# A minibinder for a Bacteroides relaxase domain

A tyrosine stood out from a helix of the target, with three binder side chains gathered around it. The target was a relaxase/mobilization nuclease domain-containing protein from Bacteroides, and its partner an 83-residue minibinder. Every structure and binding verdict here was a prediction from a modelled interface, not a measurement.

Target: MVAKISIGSSLYGALSYNGMKMNRDEGRVLGANKIILPADGHIDIARMVENFNLFMPKMGRTKKPVLHIFLNPHPDDKLTEQQYEILAREYLDKLGFGEQPFIIYKHMDIDRHHIHIVTVNVNEQGKRLNQDFL

Starting binder: MKKFKIDISKKTLEKKAKSLEKKGTEEDMDFYMIAEFLKDAVRKSKSGKVNSSSIQKVFNAFEESEEAKKEFEKIIKEAAKLQ

Modelled complex:
Amino acid sequence: MVAKISIGSSLYGALSYNGMKMNRDEGRVLGANKIILPADGHIDIARMVENFNLFMPKMGRTKKPVLHIFLNPHPDDKLTEQQYEILAREYLDKLGFGEQPFIIYKHMDIDRHHIHIVTVNVNEQGKRLNQDFL
Amino acid sequence: MKKFKIDISKKTLEKKAKSLEKKGTEEDMDFYMIAEFLKDAVRKSKSGKVNSSSIQKVFNAFEESEEAKKEFEKIIKEAAKLQ
Repeated sequence: MVAKISIGSSLYGALSYNGMKMNRDEGRVLGANKIILPADGHIDIARMVENFNLFMPKMGRTKKPVLHIFLNPHPDDKLTEQQYEILAREYLDKLGFGEQPFIIYKHMDIDRHHIHIVTVNVNEQGKRLNQDFL
Repeated sequence: MKKFKIDISKKTLEKKAKSLEKKGTEEDMDFYMIAEFLKDAVRKSKSGKVNSSSIQKVFNAFEESEEAKKEFEKIIKEAAKLQ
């Protein structure tokens, strides 16, 4: 499995990017932590941003708090969606992000399906979580 | 709200998107996302140009981030000069 982490400033942009993939039937949500996913499957990006903000500091502002994680399983692996979600959750736990708000997406825009995770690298207390142990 | 008034050729935007994608995967997710949205706009266009309304839709995807919006404006101005 190959993992890549990128940081950014736009939570709305990261969620909208993944929403674009889903609108094209090239992605779906596999799971989430601390983010409400509607039962009808309708995704409101602005509401998701508000949901993430509940678990971020109200006064402190990290300039680039948004983490976008790309997980690429080995090409020979034929994983179920449940196995993809387990893989992503294990990775997040190992990274120290298991208690962060996050959303796990599966992308299906190429023959080799892969995982995208949106999370934030700061907790409610304003502490920046270290992603350098990768 | 910023309004874009210029159409940009698909070839110019494709070249810019490839450059941004490399920079984004190495430095900053905002560049990667801009690149992916631009590639989507190029793919959807039926002409040799991406019209100003399509460019505005990409800009609106960054509505909560002034930093990302400034970068997008810079990118579009640079692309307009190159075509």

The binder's second helix lay across that tyrosine, Y17, while its E64 and S65 met the target's S9 to Y12 stretch. Each candidate carried substitutions in the best binder so far, the reference.

## Around the target's serine loop

We began with E67->S, which was predicted to match the reference. The glutamate had only grazed target K63, and serine only grazed target S9. Hydrogen bonds to target S6 and Y17 disappeared at no evident cost. The reference stayed.

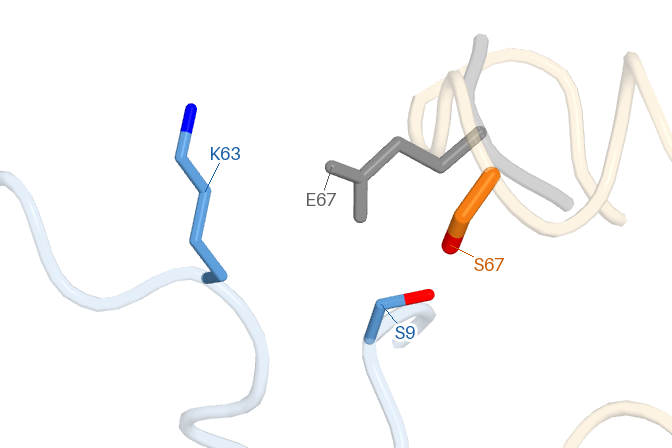
E67->S, with the old side chain gray, the new one orange, and target S9 and K63 blue. Throughout, dashed lines are the polar contacts of just the one model drawn; the text goes by what most predictions agree on, which may be fewer bonds.

With T25->S and D30->Y, computed affinity declined. Binder T25 had hardly reached the target, whereas D30 hydrogen-bonded to both the backbone and side chain of target S9. A bulky ring might fit poorly there, but no reliable pose emerged, and neither substitution was isolated.

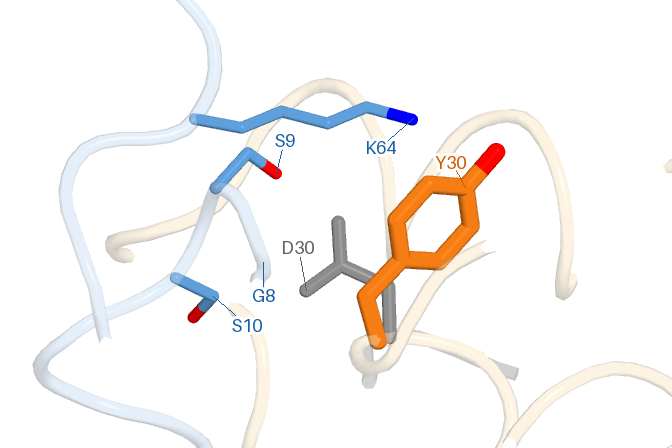
D30->Y laid onto the earlier pose, with target G8, S9, S10 and K64.

The binder bearing D30->P underperformed the reference in the prediction, again without a trustworthy pose. Proline's side chain cannot form hydrogen bonds, so both candidates suggested that this loop favored the small, polar aspartate.

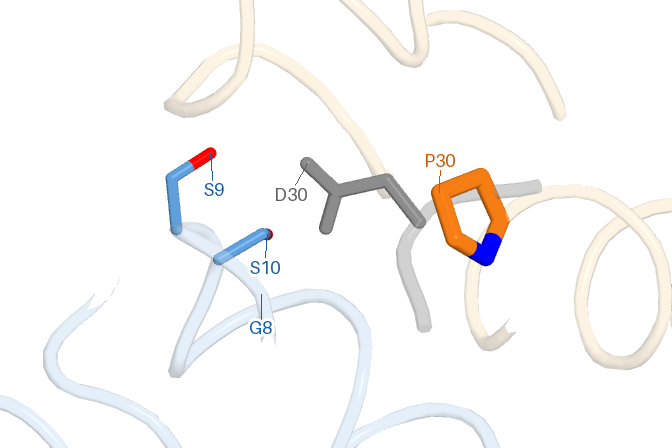
D30->P beside target G8, S9 and S10.

With E64->D in place, the reference was expected to be outperformed. Both acids hydrogen-bonded to target S10 and the backbone of L11 and Y12, at the start of a helix, where exposed amides welcome a carboxylate. Perhaps the shorter side chain held that arrangement with less freedom to lose. This became the reference.

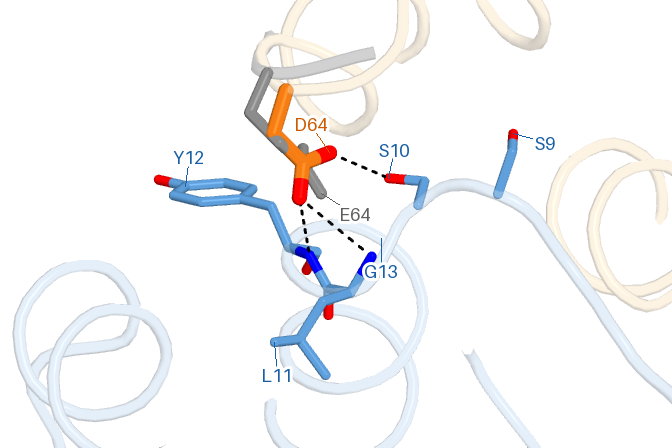
E64->D with target S9, S10, L11, Y12 and G13.

## Along the target's helix

For A61->I, modelled affinity improved greatly. Alanine had made a backbone hydrogen bond with target G13; isoleucine instead brushed target S10, Y12, G13 and S16. Binder D30 gained a hydrogen bond to target S10, and binder M33 reached target H68, although bonds to target S6 and Y17 were lost. The larger side chain may have seated the binder better. It was carried forward.

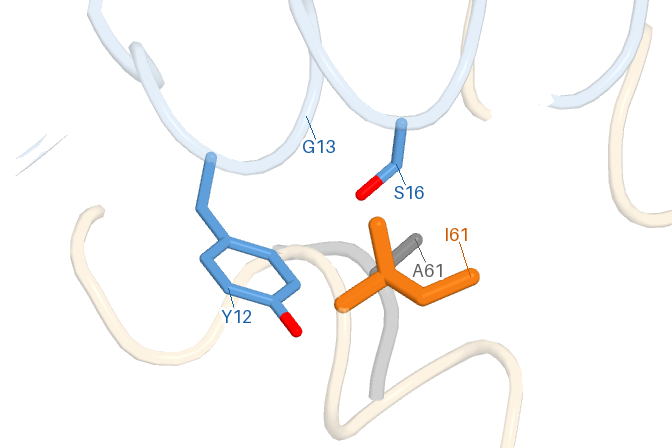
A61->I beside target Y12, G13 and S16.

The candidate carrying E36->R fell far below the reference in predicted binding. Arginine still rested on target Y17, as glutamate had, but brought positive charge close to target K21. Repulsion was the likely problem, and binder M29 also slipped off target F70.

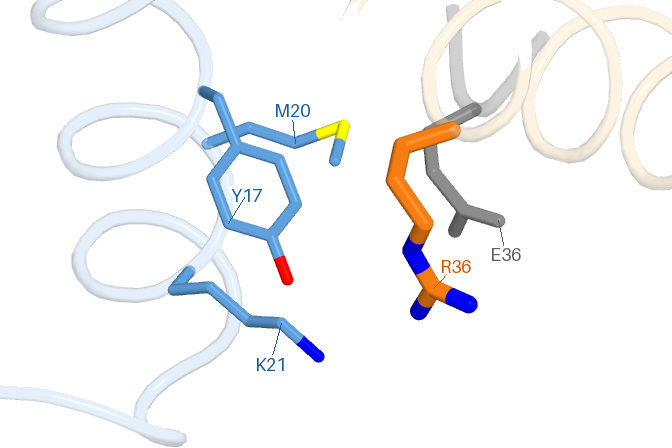
E36->R with target Y17, M20 and K21.

Making F62->L left the reference the better predicted binder. The ring had lain against target S10 and G13, while leucine scarcely reached S10. Glycine leaves a helix surface open, and a broad ring probably covered it better. Binder F37 gained contact with G13 but lost target M20.

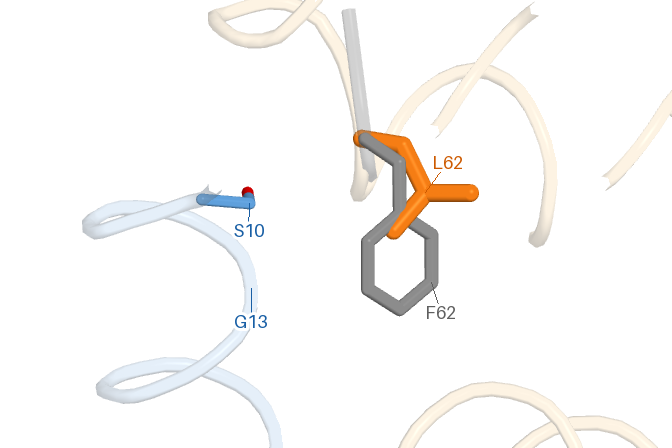
F62->L beside target S10 and G13.

## At the rim and behind the interface

In silico, affinity declined with I6->V and T12->V. Neither binder position held a steady target contact before or after. Elsewhere, some contacts formed while binder M33 lost target Y17 and H68. An indirect effect through the fold was plausible, but could not be assigned to either substitution.

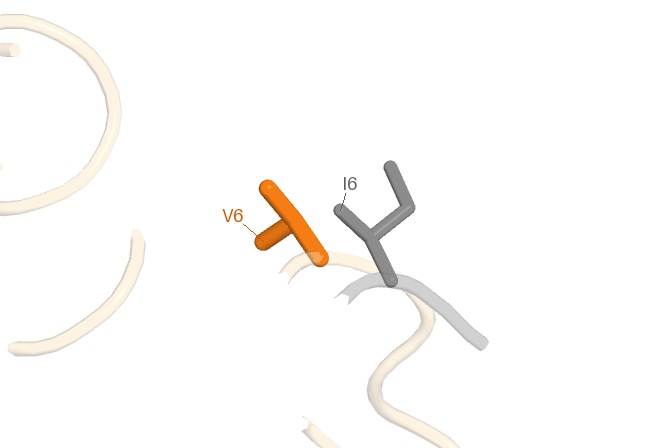
I6->V, with no target residue near enough to draw.

The binder bearing T25->E was predicted to perform like the reference. Both side chains merely skimmed target K4, and the added charge produced no salt bridge. The substitution was set aside.

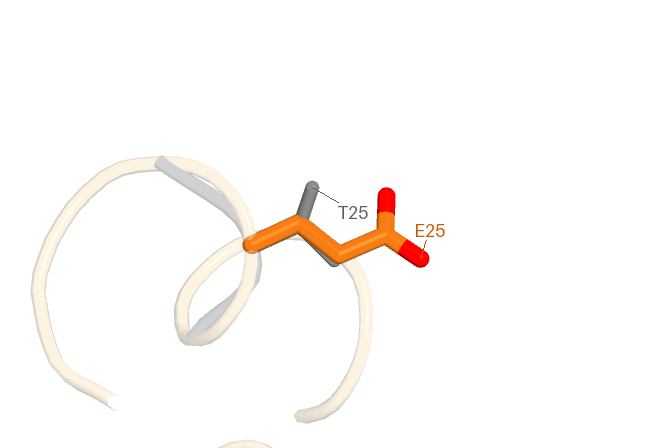
T25->E, with no target residue within drawing range.

Combining T25->E with I75->A was predicted to beat the reference. Binder position 25 still skimmed target K4, and position 75 had no steady target contact in either form. Binder D28 gained packing against target I7, and binder D64 against target Y12. Since T25->E alone had made no clear difference, I75->A seemed responsible, alone or in combination, perhaps by adjusting the fold. Both were kept.

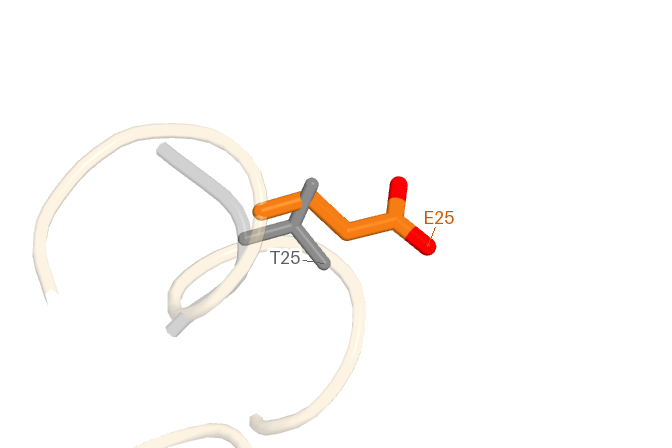
T25->E in the paired candidate, with no target residue close enough to show.

Computed affinity for F4->Y was on par with the reference. Neither ring engaged the target steadily, so the extra hydroxyl apparently had little to offer. The reference stood.

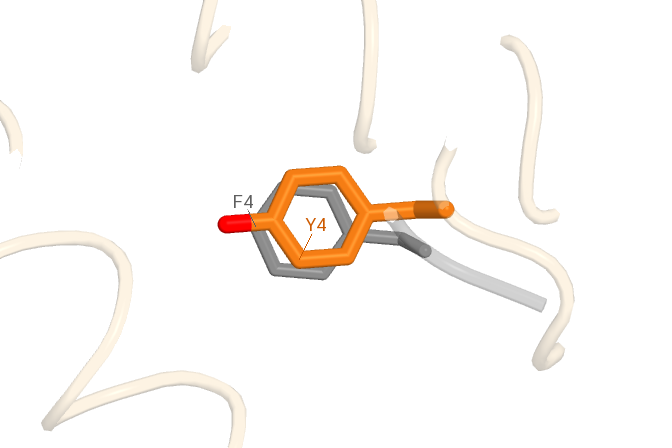
F4->Y, with no target residue near enough to appear.

## Across the central face

Introducing D28->E and D40->W left the reference ahead in predicted binding. Binder E28 kept the salt bridge to target K64 but lost contact with target I7. Binder W40 still leaned on target M20 but gave up the salt bridge to target R24. Either loss could have mattered.

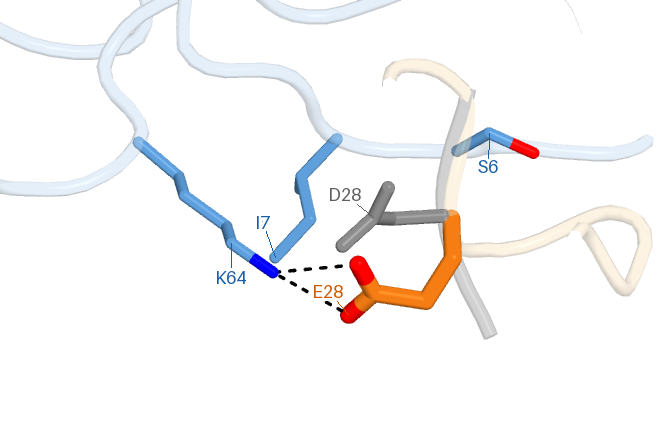
D28->E with target S6, I7 and K64.

With M33->F and F62->L, modelled affinity dropped sharply. Binder F33 touched the same target residues as methionine had: G13, A14, Y17 and H68. Binder L62 again lost G13. F62->L alone had cost less on an earlier reference, hinting that a rigid ring suited position 33 less well than flexible methionine, though the contacts did not show why.

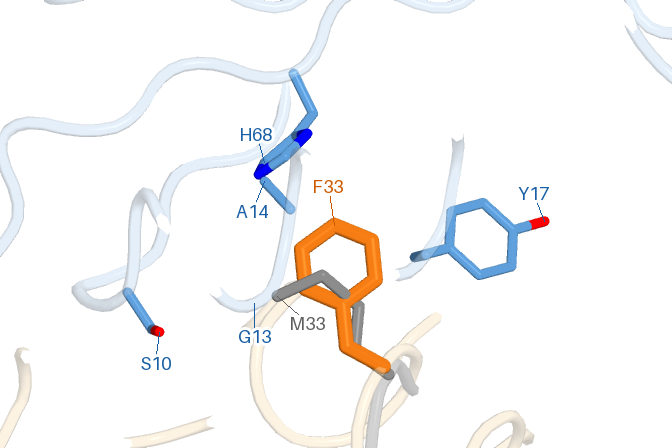
M33->F among target S10, G13, A14, Y17 and H68.

The binder bearing I61->V and S65->R was predicted to underperform the reference by a wide margin. Valine lost isoleucine's light touches on the target helix, and arginine traded serine's hydrogen bond to target S9 for packing against target Y12. The pose shifted, and binder M29 lost its backbone bond to target I7. Arginine may have been too large beside the loop, but the two effects could not be separated.

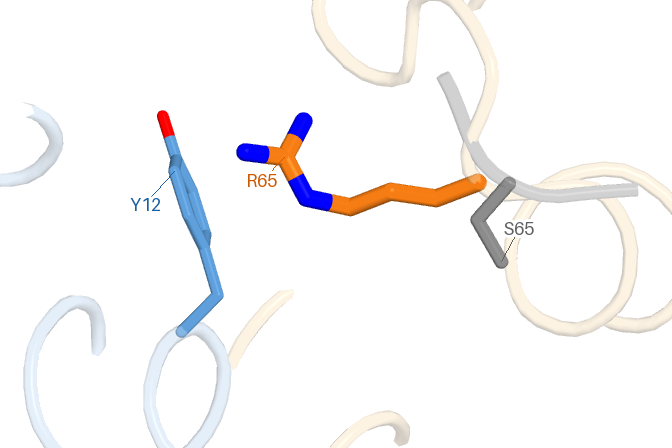
S65->R beside target Y12, with the old binder laid onto the new pose.

With L38->F and I61->N, the candidate was expected to match the reference. Binder position 38 made no steady target contact either way. Binder N61 replaced isoleucine's glancing contacts with a backbone hydrogen bond to target G13 and packing against target S16, suggesting that reach mattered more here than hydrophobicity. Neither substitution was retained.

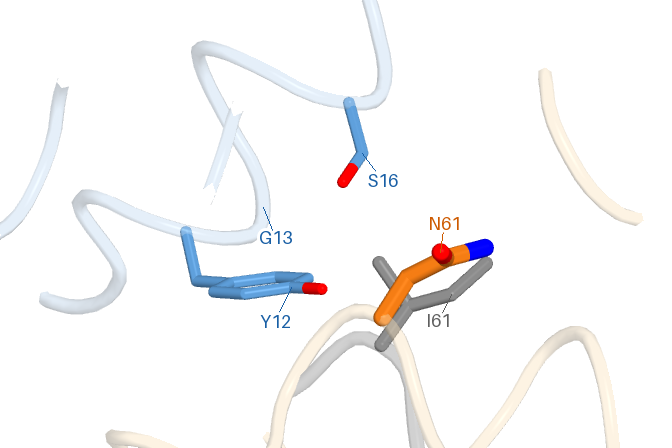
I61->N with target Y12, G13 and S16.

## The target's strand and neighboring lysines

For E27->W with Y32->V, predicted affinity improved. Binder position 27, previously without a steady contact, formed a backbone hydrogen bond with target I7, while position 32 let go of target Y17. Binder E26 gained a backbone hydrogen bond to target S6, and binder D30 a salt bridge to target K64. The binder's loop may have settled better along the strand, though neither substitution could claim the credit alone. Both entered the reference.

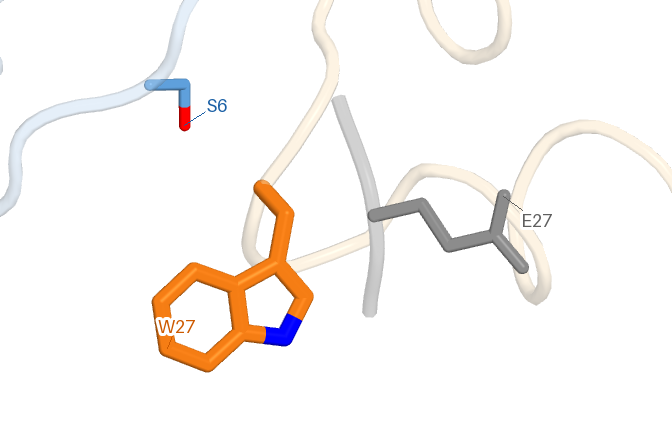
E27->W beside target S6.

The candidate bearing E67->Q performed like the reference in the prediction. Glutamate had rested against target K63, whereas glutamine only brushed target S9, K63 and K64. As with serine earlier, the charge seemed dispensable, and the reference was unchanged.

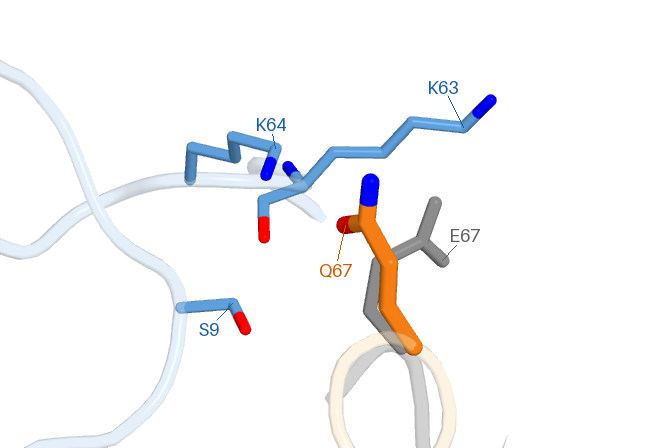
E67->Q with target S9, K63 and K64.

## The whole interface

The best design carried T25->E, E27->W, Y32->V, A61->I, E64->D and I75->A. Its interface was modelled with confidence, and its predicted binding was far better than the starting binder's.

Final binder: MKKFKIDISKKTLEKKAKSLEKKGEEWDMDFVMIAEFLKDAVRKSKSGKVNSSSIQKVFNIFEDSEEAKKEFEKAIKEAAKLQ

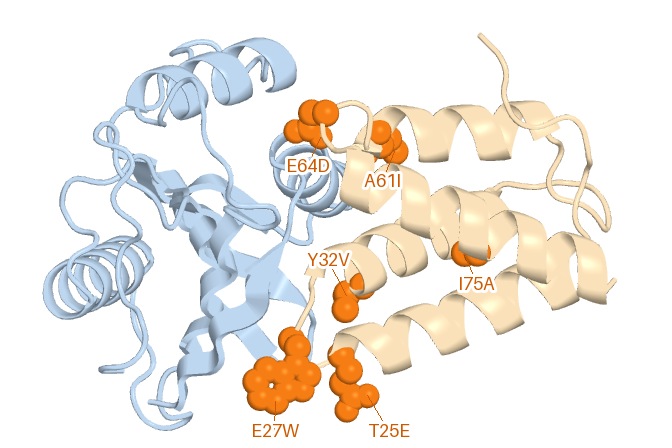
The final complex, with the target pale blue, the binder pale orange, and side chains that differ from the start as orange spheres.

What did this target want? Around its serine loop, the predictions favored short polar side chains: aspartates at binder positions 30 and 64, and serine at 65. Over its helix and nearby H68 and F70, they favored hydrophobic cover from binder M29, M33, F37 and F62, with a side chain at 61 long enough to reach target S16. Backbone hydrogen bonds tied the binder to target S6 and I7, while binder acids at 26, 28 and 40 met target K4, K64 and R24, respectively.

The predictions argued against positive charge near target K21, replacing binder D30, or trading the ring at 62 for leucine. More tentatively, since the substitutions came in pairs, they discouraged a ring at binder position 33, a bulky residue at 65, and giving up the acid at 40.